The binder covers a patch on a DUF1572 domain-containing protein from Paenibacillus, formed by the start of the target's first helix and a helix-and-loop stretch much later in the chain. The patch mixes greasy side chains with charges of both signs. All structures and binding effects described here are computed predictions, and none comes from an experiment.

Target sequence: MMKKFIFESIELLDGHLSTLESCITRLSEQDLWNKLKPELNSIGNLCLHLTGSEYQHIVCGIGGKPFIRKRSHEFLAKGGITGQELIFNLKKVRDQSKQVLMDLNVENLHELVTIHYPPDSNVSVDDYTRSCLSIILFVVEHSSYHTGQIVYMTKLLQESDHHILKWRH

Starting binder, an 82-residue minibinder: SSYLAGLTPEQREAFDRLDREFDDIEANAANLSEAELERALAEASERVERFLRQLGSSKAELFRLYFRLAYRDARHAYDRAH

Folding the sequences together gives this model.
């Protein structure tokens, strides 16, 4: 039973990564960092956010590695990172996540894990404690949520740009 | 889509047999000696390698991960019982 839970979790995450890669390779760097409105996040922001969140929850929370993340920087970034670099960095974190997940046994799933949020001037987020199982489910759900946003935004950016440019009324 | 989609009927039957073989080792782990466990896992792993050779490289890596987890679960069940 444990094998199926871990395998399905990895397979879902890798499916999301494949979808993200497909989206990002279709975008110019300008579209990647474009905010459709000033209040909205770019696709680049969401990719940084997915990478940071997975690292924090799986690699650091469950895996015990030292936490290194500045959550606010994920949403303040405006460029300077290519789509290929974004995907490479997510793949690097995914490889570490897989190592952590492959080492889990059934007893580990019940153990409580604390997710630490150091002070961040932009947003106050409290530390929380959940079972290892609950954290894995959160990471999968969170990845699906933002992958869906990125797919929608990719389609919107492409359709908007081409439609407006083709109509010269 | 499901990791089993795209297997031929013969490949699916081979996968199901292997999956059942590892499940049976896991379920019976308390009744095995260490030597019996290691022999059962070695024989199952040899059959996995034959299965993986039939699948092509990209599919082989997917199912290699699956059966590594199956091996780990059977070993863990033995360790818990002993």
């Amino acid at each position: 039973m444990m094998k199926k839970f871990i395998f399905e979790s990895i397979e879902l995450l890798d499916g999301h990564l494949s979808t993200l890669e497909s989206c990002i390779t279709r975008l110019s760097e300008q579209d990647l960092w474009n905010k459709l409105k000033p209040e909205l996040n770019s696709i680049g922001n969401l990719c940084l956010h997915l990478t940071g969140s997975e690292y924090q929850h799986i690699v650091c929370g469950i895996g015990g590695k030292p936490f290194i993340r500045k959550r606010s920087h994920e949403f303040l970034a405006k460029g300077g990172i290519t789509g290929q670099e974004l995907i490479f960095n997510l793949k690097k974190v995914r490889d570490q996540s897989k190592q952590v997940l492959m080492d889990l046994n059934v007893e580990n799933l019940h153990e409580l894990v604390t997710i630490h949020y150091p002070p961040d001037s932009n947003v106050s987020v409290d530390d929380y404690t959940r079972s290892c199982l609950s954290i894995i489910l959160f990471v999968v759900e969170h990845s699906s949520y933002h992958t869906g946003q990125i797919v929608y935004m990719t389609k919107l950016l492409q359709e908007s740009d081409h439609h407006i440019l083709k109509w010269r009324h | 889509s499901s990791y089993l989609a795209g297997l031929t009927p013969e490949q699916r039957e081979a996968f199901d047999r292997l999956d059942r073989e590892f499940d049976d080792i896991e379920a019976n782990a308390a009744n095995l000696s260490e030597a019996e466990l290691e022999r059962a896992l070695a024989e199952a792993s040899e059959r996995v390698e034959r299965f993986l050779r039939q699948l092509g490289s990209s599919k082989a890596e997917l199912f290699r991960l699956y059966f590594r987890l199956a091996y780990r679960d059977a070993r863990h069940a033995y360790d818990r019982a002993h």

The binder's third helix makes most of the contacts, lying across the target's Lys3, Ile6, Phe7 and Met102 and reaching to Glu107. Its first helix and N-terminal loop supply the rest. Each variant is compared with the parent, the best design up to that point, and all edits are in the binder.

The Y3H+D19S variant versus the parent: it is predicted to bind far more weakly. Tyr3, in the binder's opening loop, rests on the target's Phe7 and Glu11, while Asp19 in helix 1 forms salt bridges with the target's Lys3 and Lys4. Histidine offers a smaller, more polar ring, and serine has no charge. The variant has no reliable placement on the target, and either loss could be responsible.

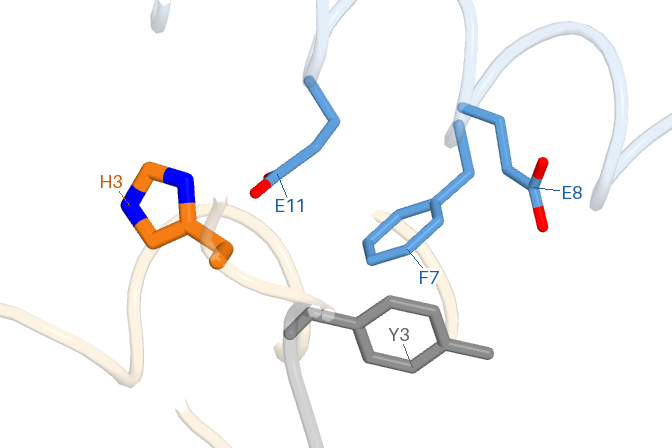
Y3H beside target Phe7, Glu8 and Glu11, with the old side chain in gray, the new one in orange and target residues in blue. Only one of the repeated predictions is pictured each time, with dashes for its possible hydrogen bonds; the text goes by what most predictions agree on, which may be fewer bonds.

The F22E+Y66H variant is weighed against the parent, and its predicted binding is much worse. Phe22 in helix 1 only grazes the target's Lys3, whereas Tyr66 in helix 3 lies against both Lys3 and Phe7. Losing two large aromatic side chains may strip cover from Phe7 or loosen the binder's own core. No dependable complex emerges to tell these apart.

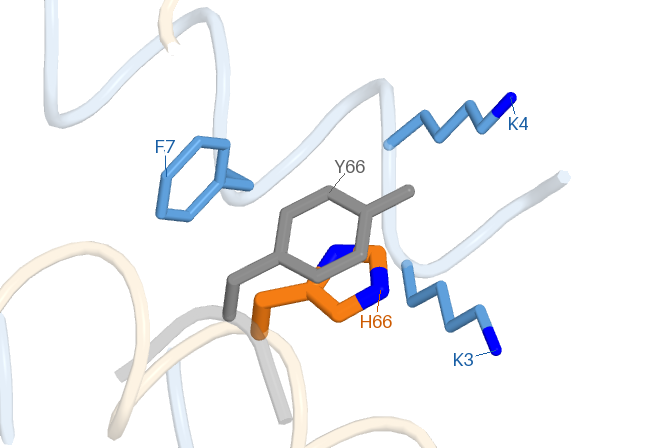
Y66H with target Lys3, Lys4 and Phe7.

For F22R+R68E, modelled binding deteriorates sharply relative to the parent, leaving the binder's position uncertain. Arg68 in helix 3 leans on the target's Met102, and glutamate is both shorter and opposite in charge. Arginine at 22 would bring a positive charge near the target's Lys3. Both replacements tried for Phe22 are charged, but each has a partner edit, so its own role stays open.

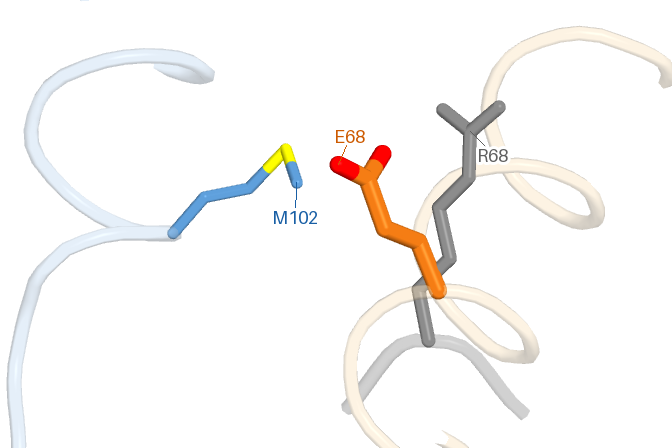
R68E next to target Met102.

Comparing A70D+R80E with the parent, the variant is expected to bind far more weakly. In helix 3, Ala70 fits against the target's Lys3, and Arg80 makes a salt bridge with its Glu107. Glutamate at 80 would turn that attraction into repulsion, while aspartate may be too bulky and polar for the alanine's place. These are inferences, since the variant finds no settled arrangement.

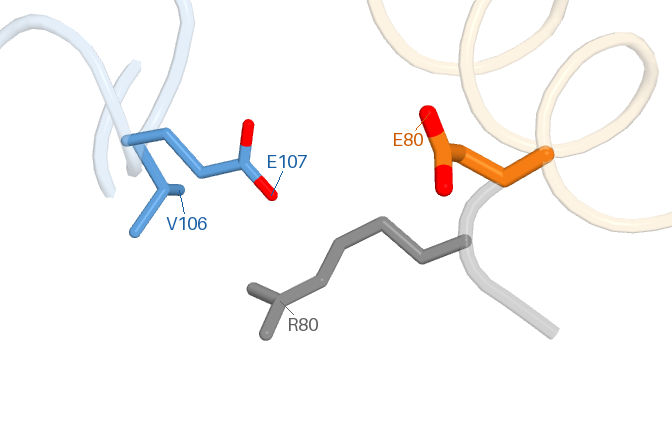
R80E near target Val106 and Glu107.

The L62Y+H76N variant is assessed against the parent, and its computed binding is far worse. Leu62, early in helix 3, touches the target's Phe7. Further along, His76 lies on the target's Asn105 and hydrogen bonds to Glu107. Tyrosine may crowd the first site and asparagine may fall short at the second, though the modelled complex is too uncertain to show either.

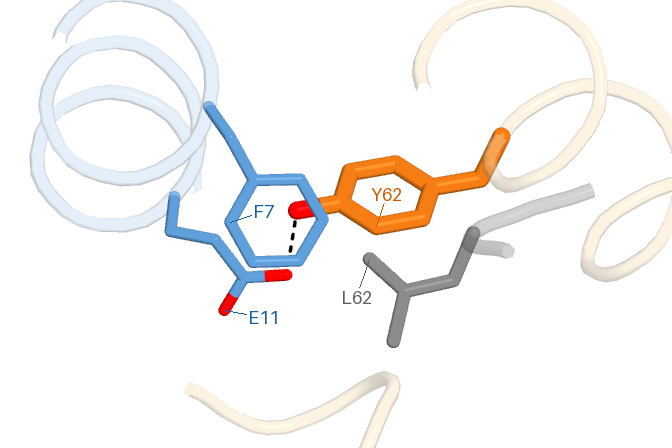
L62Y with target Phe7 and Glu11.

With R72E+R80Y, predicted binding drops steeply from the parent's, and no trustworthy docking remains. Arg72 in helix 3 donates hydrogen bonds to the backbone of the target's Met102 and Leu104. Glutamate cannot donate these, and its charge is poorly suited to backbone carbonyl oxygens. Tyrosine at 80 also gives up the salt bridge to the target's Glu107.

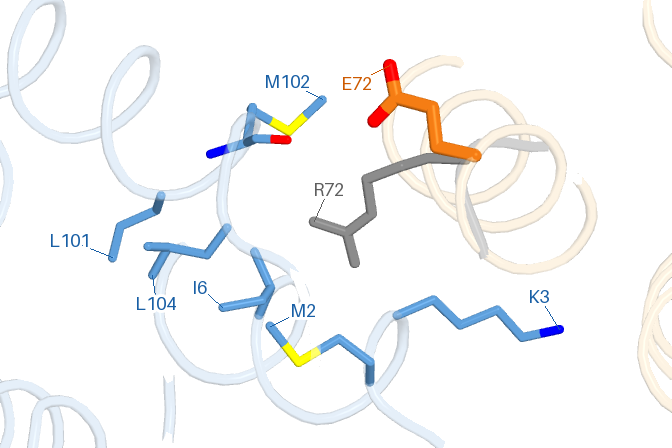
R72E, laid onto the parent's pose, with target residues including Lys3, Met102 and Leu104.

Y66G+R72M versus the parent: the variant is predicted to bind much more weakly, with no clear position on the target. Glycine removes the ring that covers the target's Lys3 and Phe7, and it tends to destabilize helices. Methionine keeps much of arginine's length but cannot hydrogen bond to the target's backbone carbonyls. Either change could account for the result.

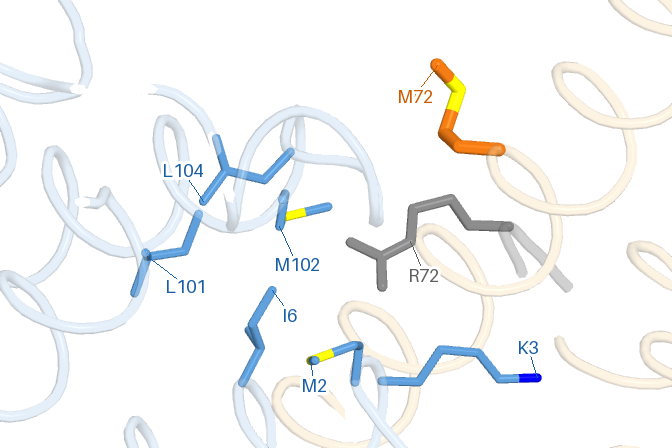
R72M among target residues including Ile6, Met102 and Leu104.

The S2D+R72K variant is set against the parent, and its predicted binding is better. Lys72 keeps the hydrogen bond to the backbone of the target's Leu104, packs against Met102 instead of bonding to its backbone, and adds a hydrogen bond to Asn105. Unlike glutamate or methionine, lysine remains a positively charged donor, which plausibly suits this site. In the opening loop, Ser2 brushes the target's Glu11, while Asp2 makes no lasting contact. The binder's Leu62 also gains a contact with Glu11. Neither edit is tested alone, and both carry forward into the new parent.

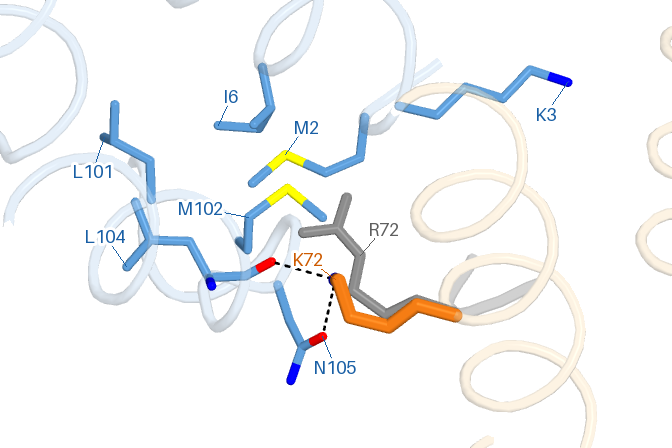
R72K with target residues including Met102, Leu104 and Asn105.

For E13Q+H76D, modelled binding deteriorates relative to the parent. Position 13 in helix 1 stays clear of the target with either side chain. Asp76 hardly reaches the target's Asn105 and loses the histidine's hydrogen bond to Glu107. The binder's Lys72 picks up a contact with the target's Asp103 but loses its bond to Asn105, and Leu62 parts from Glu11. These losses together may explain the decline.

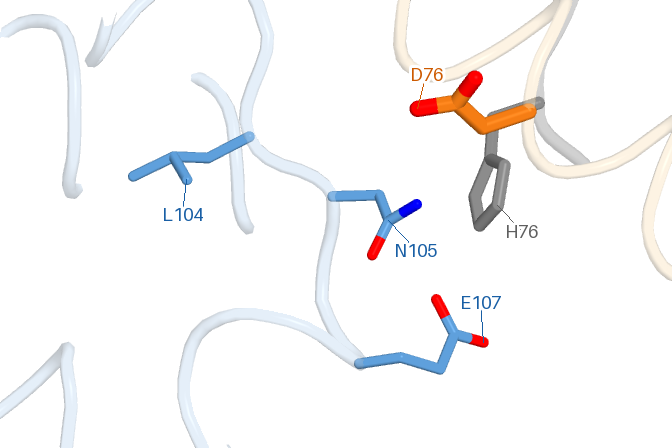
H76D beside target Leu104, Asn105 and Glu107.

Next to the parent, the R68Y+D73E variant is expected to bind more weakly. Tyr68 lies on the target's Met102, as the arginine does. Asp73 in helix 3 touches the target's Lys3 and hydrogen bonds to its backbone, and the longer Glu73 extends both interactions to Met2. The binder's Lys72 also reaches the target's Asp103. However, its Leu69 loses contact with Met102, and Leu62 with Glu11. The new side chains may shift the helix, adding contacts at the expense of more useful packing.

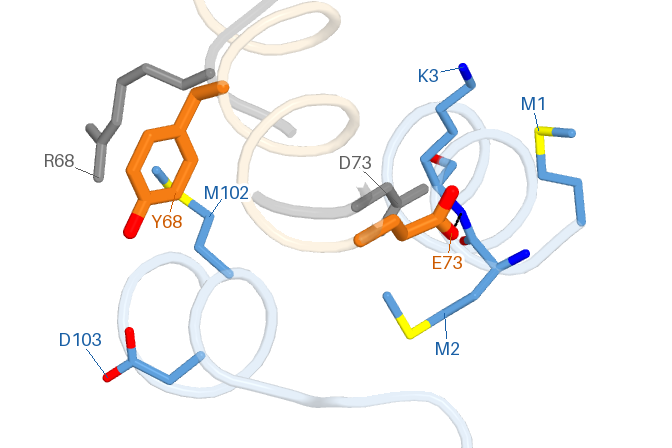
D73E+R68Y with target residues including Met2, Lys3 and Met102.

The S1A+L69P variant is judged against the parent, and its computed binding is far worse, with no credible pose. Ser1, at the binder's tip, only skims the target's Glu8, Glu11 and Leu12. Leu69 sits in the middle of helix 3, nestled among the target's Lys3, Ile6, Phe7 and Met102. Proline would shrink that contact and break the helix's backbone hydrogen bonding, making it the likelier cause.

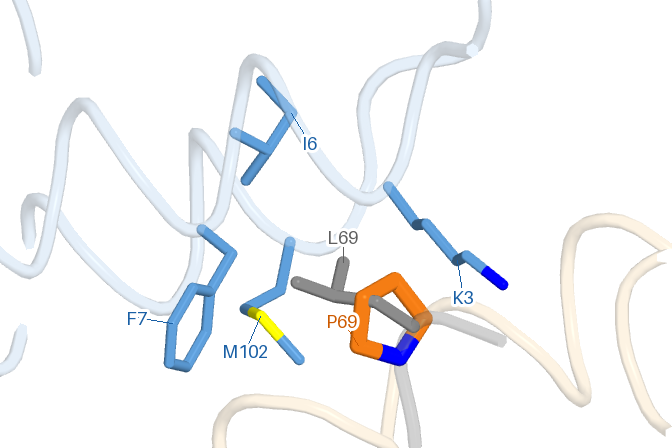
L69P, laid onto the parent's pose, with target Lys3, Ile6, Phe7 and Met102.

With E26Y+L69F, predicted binding falls far below the parent's, and the placement is again unreliable. Glu26 in helix 1 has only a glancing contact with the target's Met1. Phenylalanine keeps position 69 hydrophobic, but its rigid ring may not fit where leucine does. Together with the proline variant, this suggests a site sensitive to shape, although E26Y could contribute.

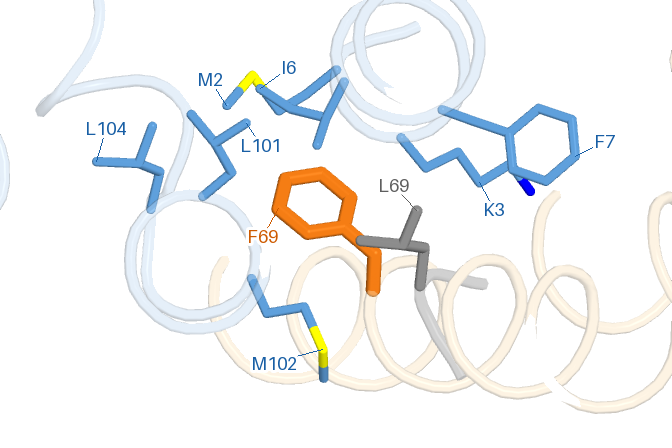
L69F among target residues including Lys3, Ile6, Phe7 and Met102.

F51Y+L62S versus the parent: the variant is predicted to bind more tightly. Position 51 in helix 2 has no stable target contact before or after. Ser62 trades leucine's packing on the target's Phe7 and Glu11 for a hydrogen bond to Glu11. A small hydroxyl side chain may suit this charged edge better than leucine or the bulky tyrosine tried earlier, though F51Y could help through the binder's fold. Both edits pass into the new parent.

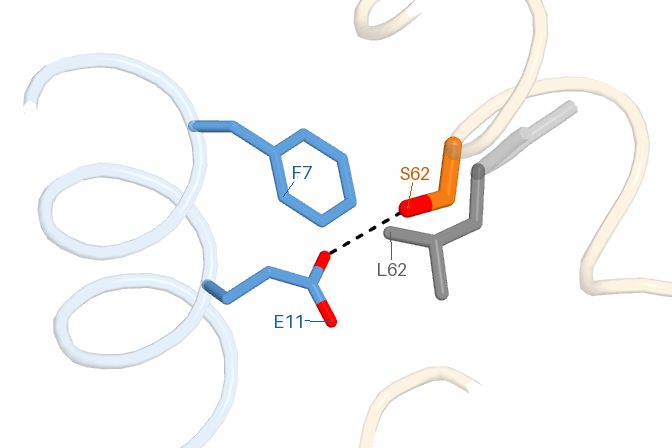
L62S with target Phe7 and Glu11.

The A14E+S58E variant is measured up against the parent in the prediction, and its binding comes out about equivalent. Neither position 14 in helix 1 nor position 58 in helix 3 holds a contact with the target, before or after. The added charges apparently have little to act on, and the parent is kept.

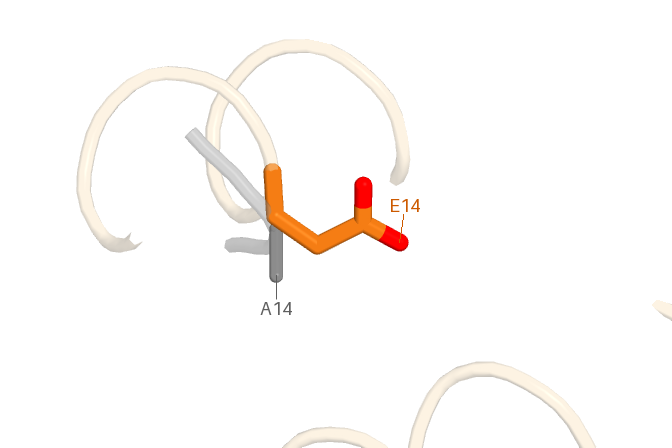
A14E, with no target residue close enough to be drawn.

For D16E+H76D, modelled binding stays about the same as the parent's, and the edits are not kept. Position 16 in helix 1 remains out of contact. Asp76 again gives up the hydrogen bond to the target's Glu107 and most of its contact with Asn105, while the binder's Lys72 gains Asp103. This time Lys72 keeps its bond to Asn105. Both the parent and the partner edit differ from the earlier H76D variant, so that decline cannot be pinned on losing His76 alone.

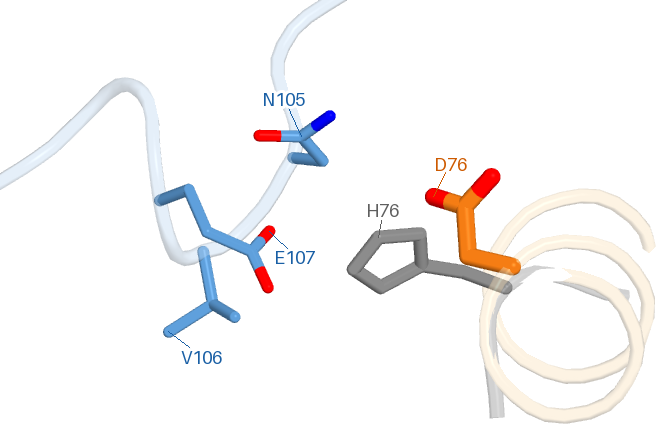
H76D near target Asn105, Val106 and Glu107.

The best design overall carries S2D+F51Y+L62S+R72K. It is predicted to bind far better than the starting binder, with a confidently modelled interface.

Final sequence: SDYLAGLTPEQREAFDRLDREFDDIEANAANLSEAELERALAEASERVERYLRQLGSSKAESFRLYFRLAYKDARHAYDRAH

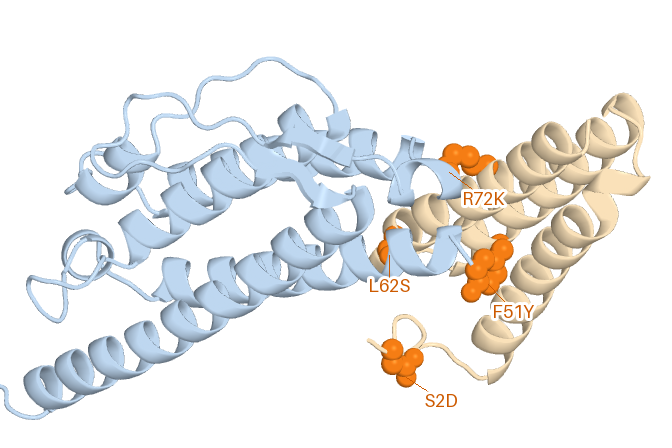
The final complex, with the target in pale blue, the binder in pale orange and side chains that differ from the start as orange spheres.

Against this target, the predictions favor an intact third helix with a hydrophobic center. The binder's Leu69 fits among the target's Lys3, Ile6, Phe7 and Met102, with Tyr66 and Tyr3 covering Phe7, and Leu65 and Arg68 resting on Met102. Around that center, they favor matched polar partners. The binder's Asp19 and Asp23 pair with the target's Lys3, and Asp73 bonds to its backbone. A positive donor at 72, lysine in the best design, serves the target's Leu104 backbone and Asn105. At the edges, a small hydroxyl at 62 meets Glu11 and Arg80 meets Glu107, while His76 appears more negotiable.

Since every edit comes paired with another, the cautions are provisional. The predictions argue against proline or a bulky ring at 69, shrinking Tyr66, and removing the positive charge at 68, 72 or 80. They also give no reason to chase extra contacts that cost the binder its central packing.